# A minibinder against a Pseudonocardia histidine phosphatase family protein

The target was a histidine phosphatase family protein from Pseudonocardia sp., or possibly one domain of it.

Target sequence: MAHRLLLLRHAKSCWDDPALADHDRPLAKRGRRAAEGVGEHLRDAGLRPGLVICSPSRRTRETLELLSLDGPEVRLEDAVYEASERDLTGVVRGLPEAVESVLLIGHNPAMGDLAARLCGQDRTEAAGRLREKFPTGALAVFETDKTWRDLEPSGTRLVSFRTPRNPDG

Starting binder sequence: QSEIEELFEKFLDKLYKKKPKYKDDKKFQKIFEKILKKVEKEYKKFKKDKKLGKKKRRKTKRKIRFYSSRFDDEFDDGE

This is the structural model for those sequences.
Amino acid sequence: MAHRLLLLRHAKSCWDDPALADHDRPLAKRGRRAAEGVGEHLRDAGLRPGLVICSPSRRTRETLELLSLDGPEVRLEDAVYEASERDLTGVVRGLPEAVESVLLIGHNPAMGDLAARLCGQDRTEAAGRLREKFPTGALAVFETDKTWRDLEPSGTRLVSFRTPRNPDG
Amino acid sequence: QSEIEELFEKFLDKLYKKKPKYKDDKKFQKIFEKILKKVEKEYKKFKKDKKLGKKKRRKTKRKIRFYSSRFDDEFDDGE
């Protein structure tokens, strides 16, 4: 049973209102356009997650909204906000095995750390770019032959890495 | 000068090498101060919790890394 894990760092946000708490910061105008672009990419690529796990912060929720996904179950997970890579791995490893494809929307450094770890020894150009930087709006698509419970770099491969600068991958 | 201020000065030195325009940017300076205050608050807890176990210290370190990364939410070149 193959599983697909999509890792998305929220789109570019702003600090225009310095009175807002971090949790409440919105997307920037350019971030909103980038999020719409990620949504179009997911549809064009046939990437239709059945489950979305999203940090409850405003910027991650706004990113999700602008993807304009049709049909997934959505879980707002407190554990994704202020997470470490280890916390994110734990969330994914706890998923029911019947979930075939999941989109995780979260924050750096944990998102970049998880993505880099799952690349393992991958020496492709995409893996190199991913290790160098996991920017706002980045989407990494992984496929694994392991169960969610046993998710690890071995048996997991980077299918694509898309960023706002390189939207075609 | 606190240990956190020294860490952030090193961070700023690296950032200004890459993106010198931020050195005189008042919006950036305001955001930096807000992030620094948040990190200093967590570091104060870290010092206060010296007697506590490894688990509590790791949680505080994680928060320091999290808030330090908030610069990239607006100022990265992911566009």
């Amino acid at each position: 049973m193959a599983h697909r894990l999509l890792l998305l760092r929220h789109a570019k946000s702003c600090w225009d209102d310095p009175a807002l708490a971090d949790h409440d910061r919105p997307l920037a105008k350019r971030g909103r356009r980038a999020a719409e672009g990620v949504g179009e990419h997911l549809r064009d690529a046939g990437l239709r997650p059945g489950l979305v796990i999203c940090s409850p912060s405003r910027r991650t929720r706004e990113t999700l909204e602008l993807l304009s996904l049709d049909g997934p179950e959505v879980r707002l997970e407190d554990a994704v906000y202020e997470a470490s890579e280890r916390d994110l791995t734990g969330v994914v490893r706890g998923l029911p095995e019947a979930v075939e494809s999941v989109l995780l929307i979260g924050h750096n450094p944990a998102m970049g750390d998880l993505a880099a770890r799952l690349c393992g020894q991958d020496r492709t150009e995409a893996a190199g770019r991913l290790r160098e930087k996991f920017p706002t709006g980045a989407l990494a698509v992984f496929e694994t032959d392991k169960t969610w419970r046993d998710l690890e770099p071995s048996g997991t491969r980077l299918v694509s890495f898309r960023t706002p600068r390189n939207p075609d991958g | 000068q606190s240990e956190i201020e020294e860490l952030f000065e090193k961070f700023l030195d690296k950032l200004y090498k890459k993106k010198p325009k931020y050195k005189d940017d008042k919006k950036f300076q305001k955001i930096f101060e807000k992030i620094l205050k948040k990190v200093e608050k967590e570091y104060k807890k870290f010092k206060k919790d010296k007697k506590l176990g490894k688990k509590k210290r790791r949680k505080t370190k994680r928060k320091i890394r999290f808030y330090s990364s908030r610069f990239d939410d607006e100022f990265d070149d992911g566009e």

However plausible they look, all the structures and binding effects described here were computed, not measured.

## The binder helix facing target Tyr81 and His107

The first step was Phe66→Ala, in the binder's third helix, where the phenylalanine lay against target Tyr81, Glu82 and His107. For this mutation, the model expected binding to fall sharply. The variant could not be placed reliably on the target, probably because a methyl group cannot fill the space of an aromatic ring. The starting design remained the running best.

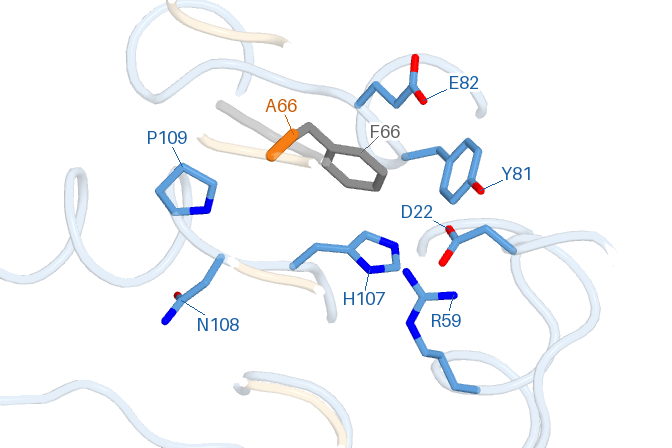
Phe66→Ala, with the old side chain in gray, the new one in orange, and target residues including Tyr81, Glu82 and His107 in blue. Each close-up shows one of several predicted models, with close polar atoms joined by dashes; the text follows the consensus of the predictions, so the two can differ.

Step 2 was Lys30→Ile + Phe66→Trp + Glu74→Asp. Lys30, in the second helix, touched target Pro18, Phe66 sat as before, and Glu74, late in the third helix, met target Lys12, Cys14 and Trp15 near the like-charged Asp16. The variant was predicted to bind more strongly than the running best, and replaced it. Ile30 and Trp66 kept their predecessors' partners, while Asp74 escaped target Asp16, hydrogen-bonded to Ser13 and formed a salt bridge with Arg25. Binder Arg70 also paired with target Asp22. Fuller nonpolar packing or better charge placement may have helped, but no mutation could be credited alone.

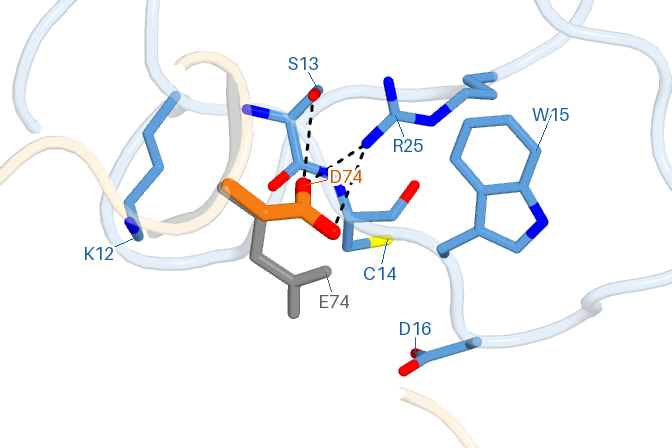
Glu74→Asp beside the target's Lys12 to Asp16 stretch and Arg25.

## The periphery and the helical faces

Step 3, Asp77→Glu, lengthened a residue in the binder's C-terminal tail that formed a salt bridge with target Arg165. The modelled interaction was essentially unaffected, and the mutation was not kept. Glu77 only grazed target Lys133 and Arg165, suggesting that the exact pairing mattered little.

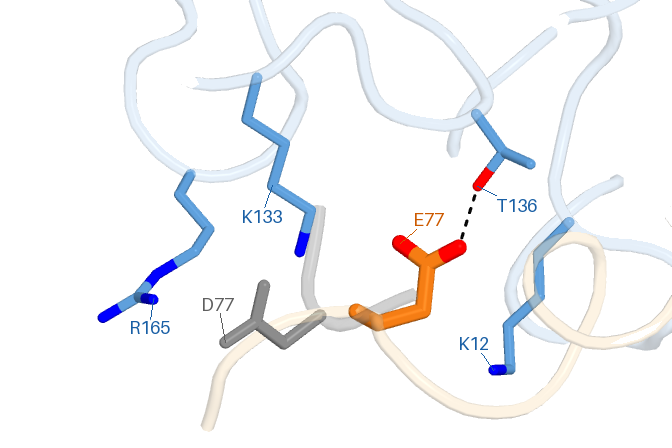
Asp77→Glu with target Lys12, Lys133, Thr136 and Arg165.

Step 4 was Lys19→Met, at a first-helix position with no lasting target contact. The predicted grip tightened, and this became the running best. Met19 made no lasting contact either, although binder Lys34 now leaned on target Trp15 and binder Ser69 on target Asn108. The effect was presumably indirect, since nothing at position 19 itself explained it.

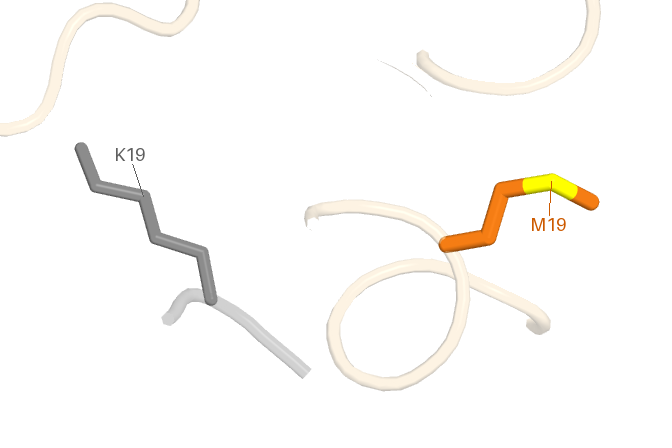
Lys19→Met, with the old binder laid onto the new pose and no target residue close enough to draw.

Step 5 combined Ile30→Ala + Lys34→Pro + Arg62→Val + Arg65→Ile. In the second helix, Ile30 touched target Pro18 and Lys34 met target Trp15 and Pro18. In the third, Arg62 rested on target Ser84, and Arg65 lay on target Pro109 while pairing with Asp113. The model expected binding to fall, and the set was dropped. The binder shifted: Ala30 and Pro34 lost contact, Val62 moved onto target Glu82, and Ile65 onto target Glu82, Ala83 and Ser84. A proline within a helix and a lost salt bridge were both plausible causes.

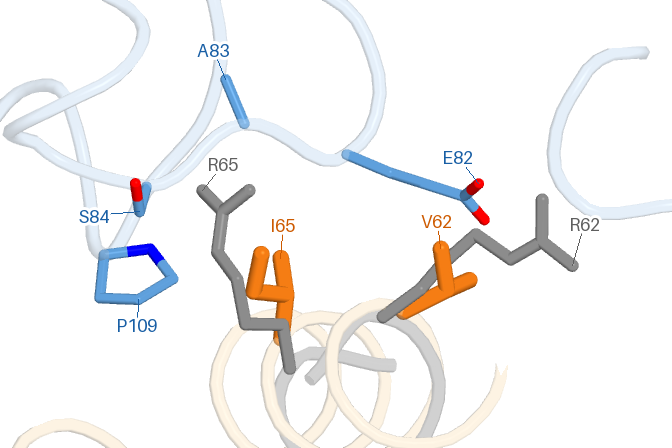
Arg65→Ile + Arg62→Val near target Glu82, Ala83, Ser84 and Pro109, with the old binder laid onto the new pose.

Step 6 was Asp74→Ala. The aspartate hydrogen-bonded with target Lys12, Ser13 and Trp15, touched Cys14 and paired with Arg25. In the prediction, the variant bound more strongly than the running best, and it was carried forward. Ala74 simply nestled against target Trp15, while binder Lys27 and Ile31 gained contact with target Pro18. A carboxylate must shed water to enter an interface, and its polar contacts here may not have repaid that cost.

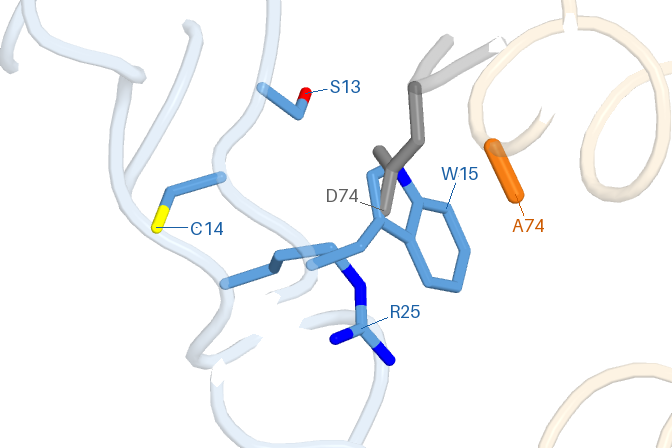
Asp74→Ala with target Ser13, Cys14, Trp15 and Arg25.

Step 7 made Arg62→Leu + Trp66→Asn + Asp73→Tyr along the third helix. Arg62 met target Ser84 and the Glu82 backbone, Trp66 covered target Tyr81, Glu82 and His107, and Asp73 paired with target Arg9 while its backbone bonded to Lys12 and Trp15. The computed interaction suffered badly, so the running best stood. No dependable bound arrangement emerged. Losing the ring at 66 might have been enough, judging by the first step, though losing the acid at 73 could have added to it.

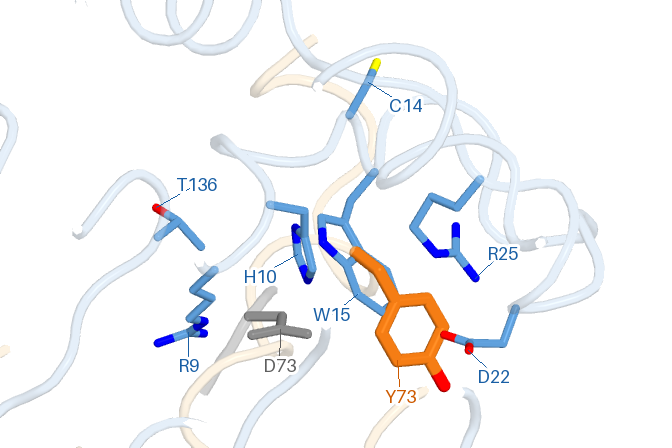
Asp73→Tyr near target Arg9, His10, Trp15 and Arg25, with the variant laid onto the earlier design's pose.

## The binder's C-terminal tail

Step 8 was Thr60→Ile + Arg62→Lys + Gly78→Asp + Glu79→Asp. Thr60 had no stable target partner, and Arg62 still met target Glu82 and Ser84. In the tail, Gly78 brushed target Arg165 and Glu79 lay against target Lys133 and Arg165. The modelled grip tightened, and all four mutations entered the running best.

Ile60 stayed out of contact, while Lys62 lay across target Ala83 and Ser84 and paired with Asp87. Asp78 formed a salt bridge with target Lys133, touched Pro135 and bonded through its backbone to Arg165. Asp79 turned toward target Lys12 and paired with Arg30. Better charge matching seemed the likely reason, although the contributions could not be separated.

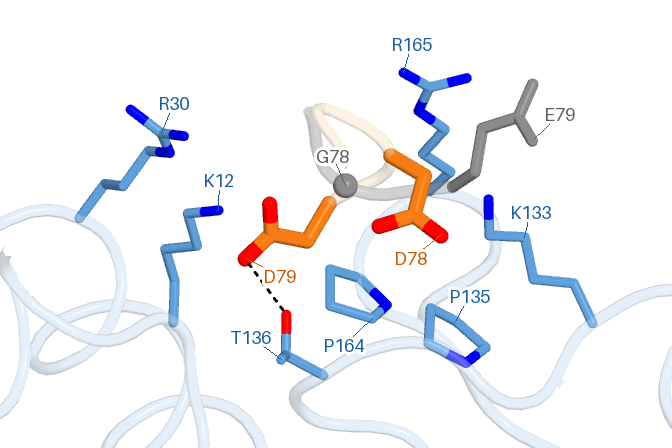
Glu79→Asp + Gly78→Asp among target Lys12, Arg30, Lys133, Pro135 and Arg165, with the old binder laid onto the new pose.

Step 9, Asp76→Glu, altered a tail residue that paired with target Lys133 and bonded through its backbone to target Lys12. The model expected binding to hold, and Asp76 stayed. Glu76 reached target Arg9 and still touched Lys133, but binder Asp79 lost its bridge to target Arg30. The gains and losses apparently cancelled.

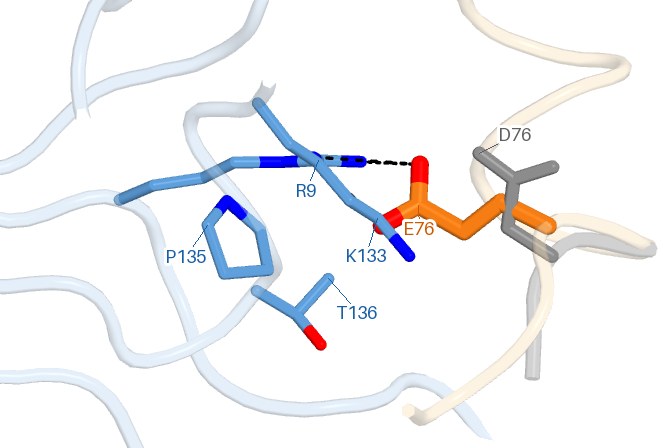
Asp76→Glu with target Arg9, Lys133, Pro135 and Thr136.

Step 10 was Asp78→Ser, at the residue contacting target Lys133, Pro135 and Arg165. The variant was predicted to bind about as strongly as the running best, and was not adopted. Ser78 hydrogen-bonded to target Lys133 and kept the backbone bond to Arg165. A small polar residue seemed sufficient, which argued against this charge alone explaining step 8.

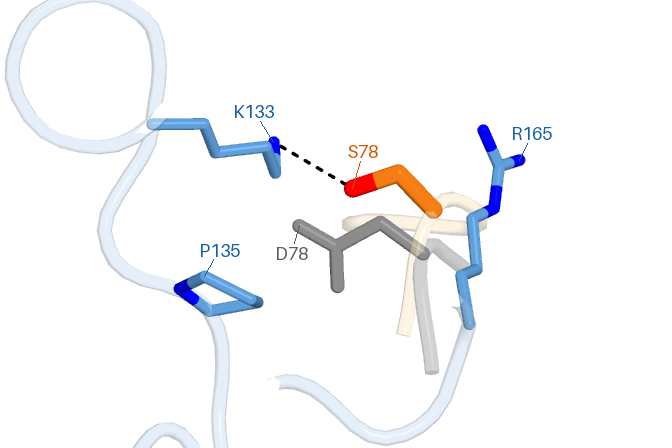
Asp78→Ser with target Lys133, Pro135 and Arg165.

## Around target Arg9, Lys12 and Arg59

Step 11 combined Ile31→Lys + Arg70→Glu + Asp73→Pro + Asp77→Ala. Ile31 sat against target Trp15 and Pro18, and Arg70 bonded to the target's Asn108 backbone near the like-charged Arg59. Asp73 paired with target Arg9 and Arg59, and the Asp77 backbone bonded to target Arg165. The predicted interaction suffered severely, and nothing was kept.

Lys31 retained only target Trp15, and Pro73 and Ala77 lost contact. Glu70 formed salt bridges with target Arg25 and Arg59, but these did not rescue the variant. Pro73 was a natural suspect, because it both removed a charge and could distort the helix.

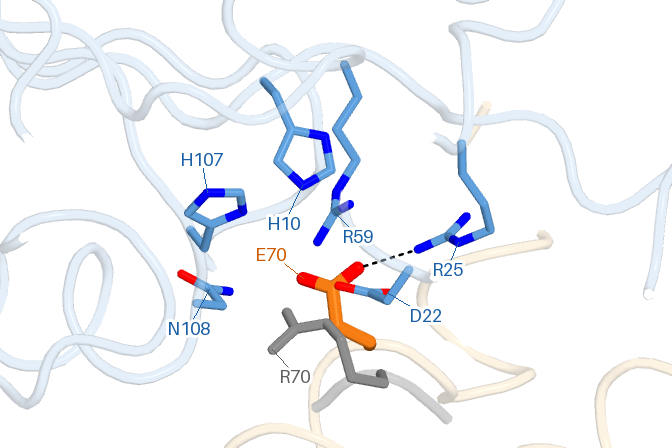
Arg70→Glu among target residues including Asp22, Arg25, Arg59 and Asn108.

Step 12 was Trp66→Tyr + Asp73→Glu + Asp79→Gln. Trp66 lay on target Tyr81, Glu82 and His107, Asp73 bridged to target Arg9 and Arg59, and Asp79 met target Lys12 and Arg30. The computed grip neither tightened nor loosened appreciably, leaving the running best in place. Tyr66 kept target Glu82 and His107 and hydrogen-bonded to Asp22 and Arg59. Glu73 gave up the salt bridges and settled against target Lys12, Ser13, Trp15 and Thr136, while Gln79 made only glancing contacts. Keeping a ring and adding hydrogen bonds may have offset the lost charge pairs.

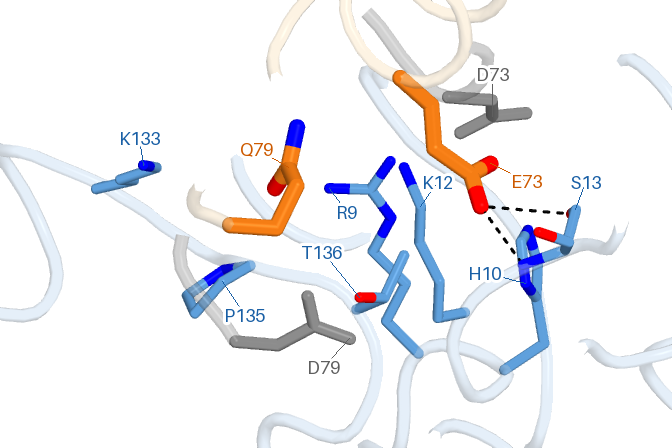
Asp73→Glu + Asp79→Gln with target residues including Arg9, Lys12, Ser13 and Thr136.

Step 13, Asp79→Asn, neutralized the terminal side chain, which touched target Lys12 and paired with Arg30. The model expected binding to hold, and the aspartate was retained. Asn79 hydrogen-bonded to target Thr136 and, through its backbone, to Arg30, apparently a fair exchange for the salt bridge.

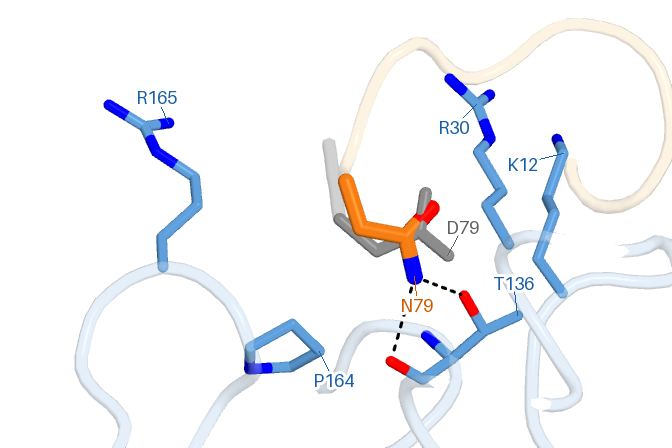
Asp79→Asn near target Lys12, Arg30 and Thr136.

Step 14 was Ile30→Val + Ile31→Thr + Asp73→Pro + Ala74→Glu. Both isoleucines touched target Pro18, Ile31 and Ala74 touched target Trp15, and Asp73 paired with target Arg9 and Arg59. The variant was predicted to bind far less strongly than the running best, and was discarded. Its position on the target was too uncertain to assign contacts. Pro73 was again suspect, but so was the loss of nonpolar surface around target Trp15 and Pro18.

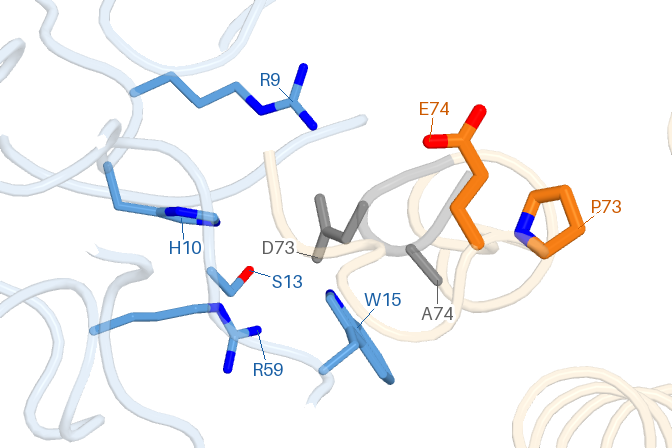
Asp73→Pro + Ala74→Glu near target Arg9, Trp15 and Arg59, with the variant laid onto the earlier design's pose.

Step 15, Arg70→Leu, replaced the residue that bonded to the target's Asn108 backbone beside Arg59. The modelled interaction was largely unaffected, and Arg70 stayed. Leu70 rested on target Trp15 and Asp22, but binder Asp73 and Asp79 lost their bridges to target Arg59 and Arg30, respectively. Those losses may have balanced the relief of charge repulsion.

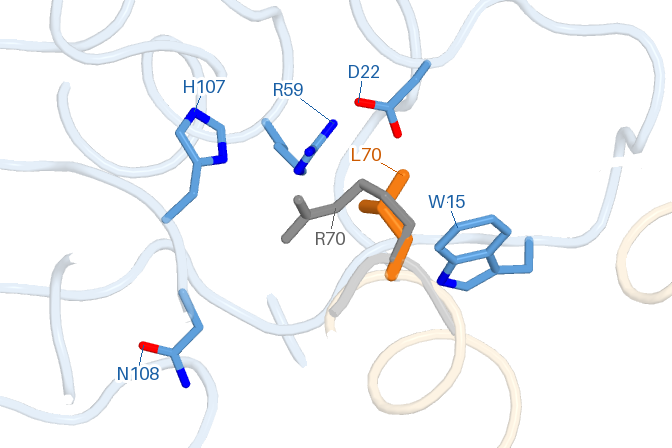
Arg70→Leu with target Trp15, Asp22, Arg59, His107 and Asn108.

Step 16 was Lys27→Met + Ser69→Asp + Asp78→Tyr. Lys27, in the second helix, paired with target Asp16 and touched Pro18. Ser69, in the third, skimmed target Asn108 and Pro109, and Asp78 engaged target Lys133, Pro135 and Arg165. The predicted grip loosened, and the set was left behind.

Met27 kept the packing without the salt bridge, and Tyr78 moved to target Lys12. Asp69 paired with target Arg9, while binder Asp73 switched from that arginine to target Lys12. The new acid may merely have taken a neighbor's partner while charge pairs were lost elsewhere.

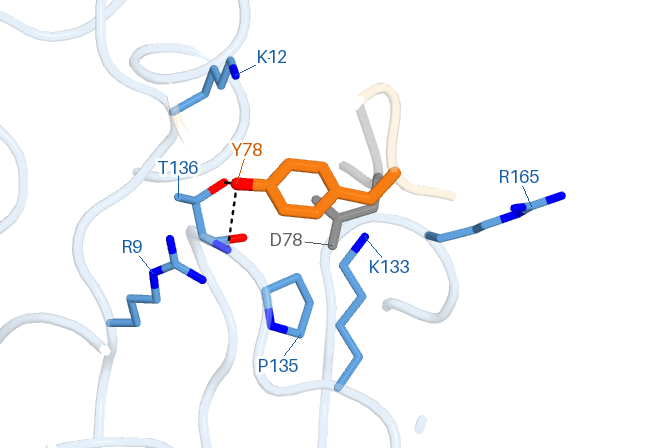
Asp78→Tyr among target residues including Lys12, Lys133, Pro135 and Arg165.

## Along the binder's third helix

Step 17 was Phe75→His, near the helix end, where the ring only brushed target Lys12. The model expected binding to hold, and the mutation was not taken up. His75 had no persistent contact, so this position probably contributed little to the interface.

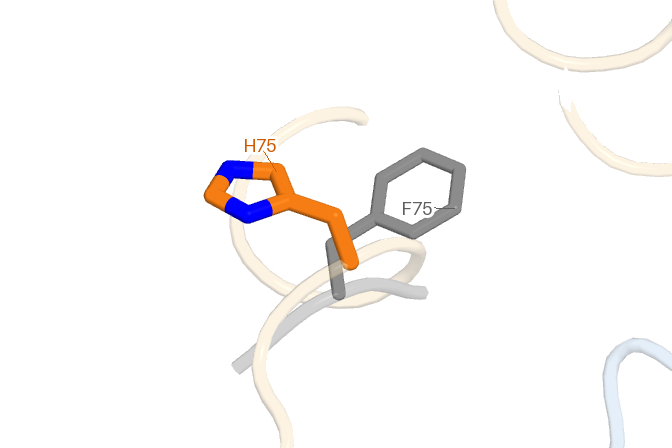
Phe75→His, with no target residue close enough to draw.

Step 18 was Trp66→Lys, at the ring lying against target Tyr81, Glu82 and His107. The variant was predicted to bind much less strongly than the running best, which therefore stood. Lys66 formed a salt bridge with target Glu82 but lost Tyr81 and His107. As with alanine, the likely trouble was the absence of a broad, flat surface, which a charge pair could not replace.

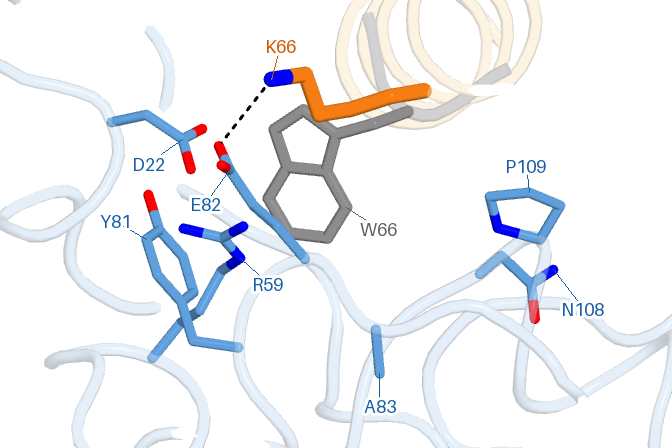
Trp66→Lys with target residues including Tyr81, Glu82 and Ala83.

## The interface as a whole

The overall best was the design from step 8, predicted to bind far more strongly than the start, with a confidently modelled interface. It carried Lys19→Met + Lys30→Ile + Thr60→Ile + Arg62→Lys + Phe66→Trp + Glu74→Ala + Gly78→Asp + Glu79→Asp.

Final binder sequence: QSEIEELFEKFLDKLYKKMPKYKDDKKFQIIFEKILKKVEKEYKKFKKDKKLGKKKRRKIKKKIRWYSSRFDDAFDDDD

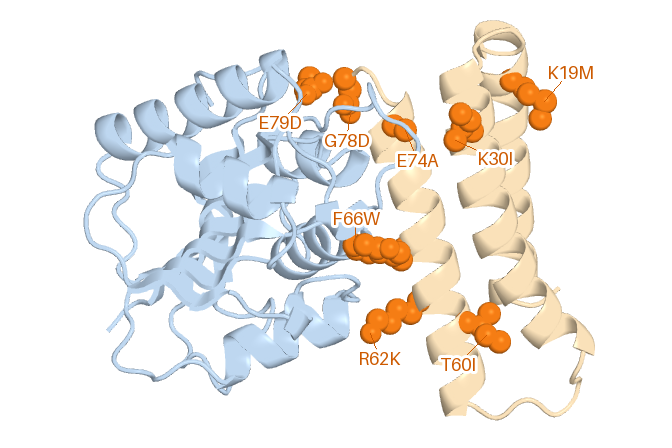
The whole final complex, with the target in pale blue, the binder in pale orange and the side chains that differ from the start as orange spheres.

Above all, the predictions favored an aromatic ring at binder position 66, against target Tyr81, Glu82 and His107. Phenylalanine, tryptophan and tyrosine were all accommodated, whereas alanine or lysine alone was very costly. At 74 they preferred alanine against target Trp15 to aspartate. They also appeared to favor an acid at 73, near target Arg9 and Arg59, though that position was never changed alone.

More tentatively, the combined mutations favored nonpolar residues at binder positions 30 and 31, over target Pro18 and Trp15, and basic residues at 27, 62 and 65, opposite target Asp16, Asp87 and Asp113. An acidic tail suited the target's Lys12, Arg30, Lys133 and Arg165, yet a small neutral polar residue at either 78 or 79 served about as well. Binder positions 70 and 75 also tolerated the single changes tried.

The predictions argued against losing the ring at 66 and, less directly, against proline in the contacting helices at 34 or 73. They gave no reason to pursue salt bridges at the expense of packing, since several variants gained one and still lost predicted binding strength.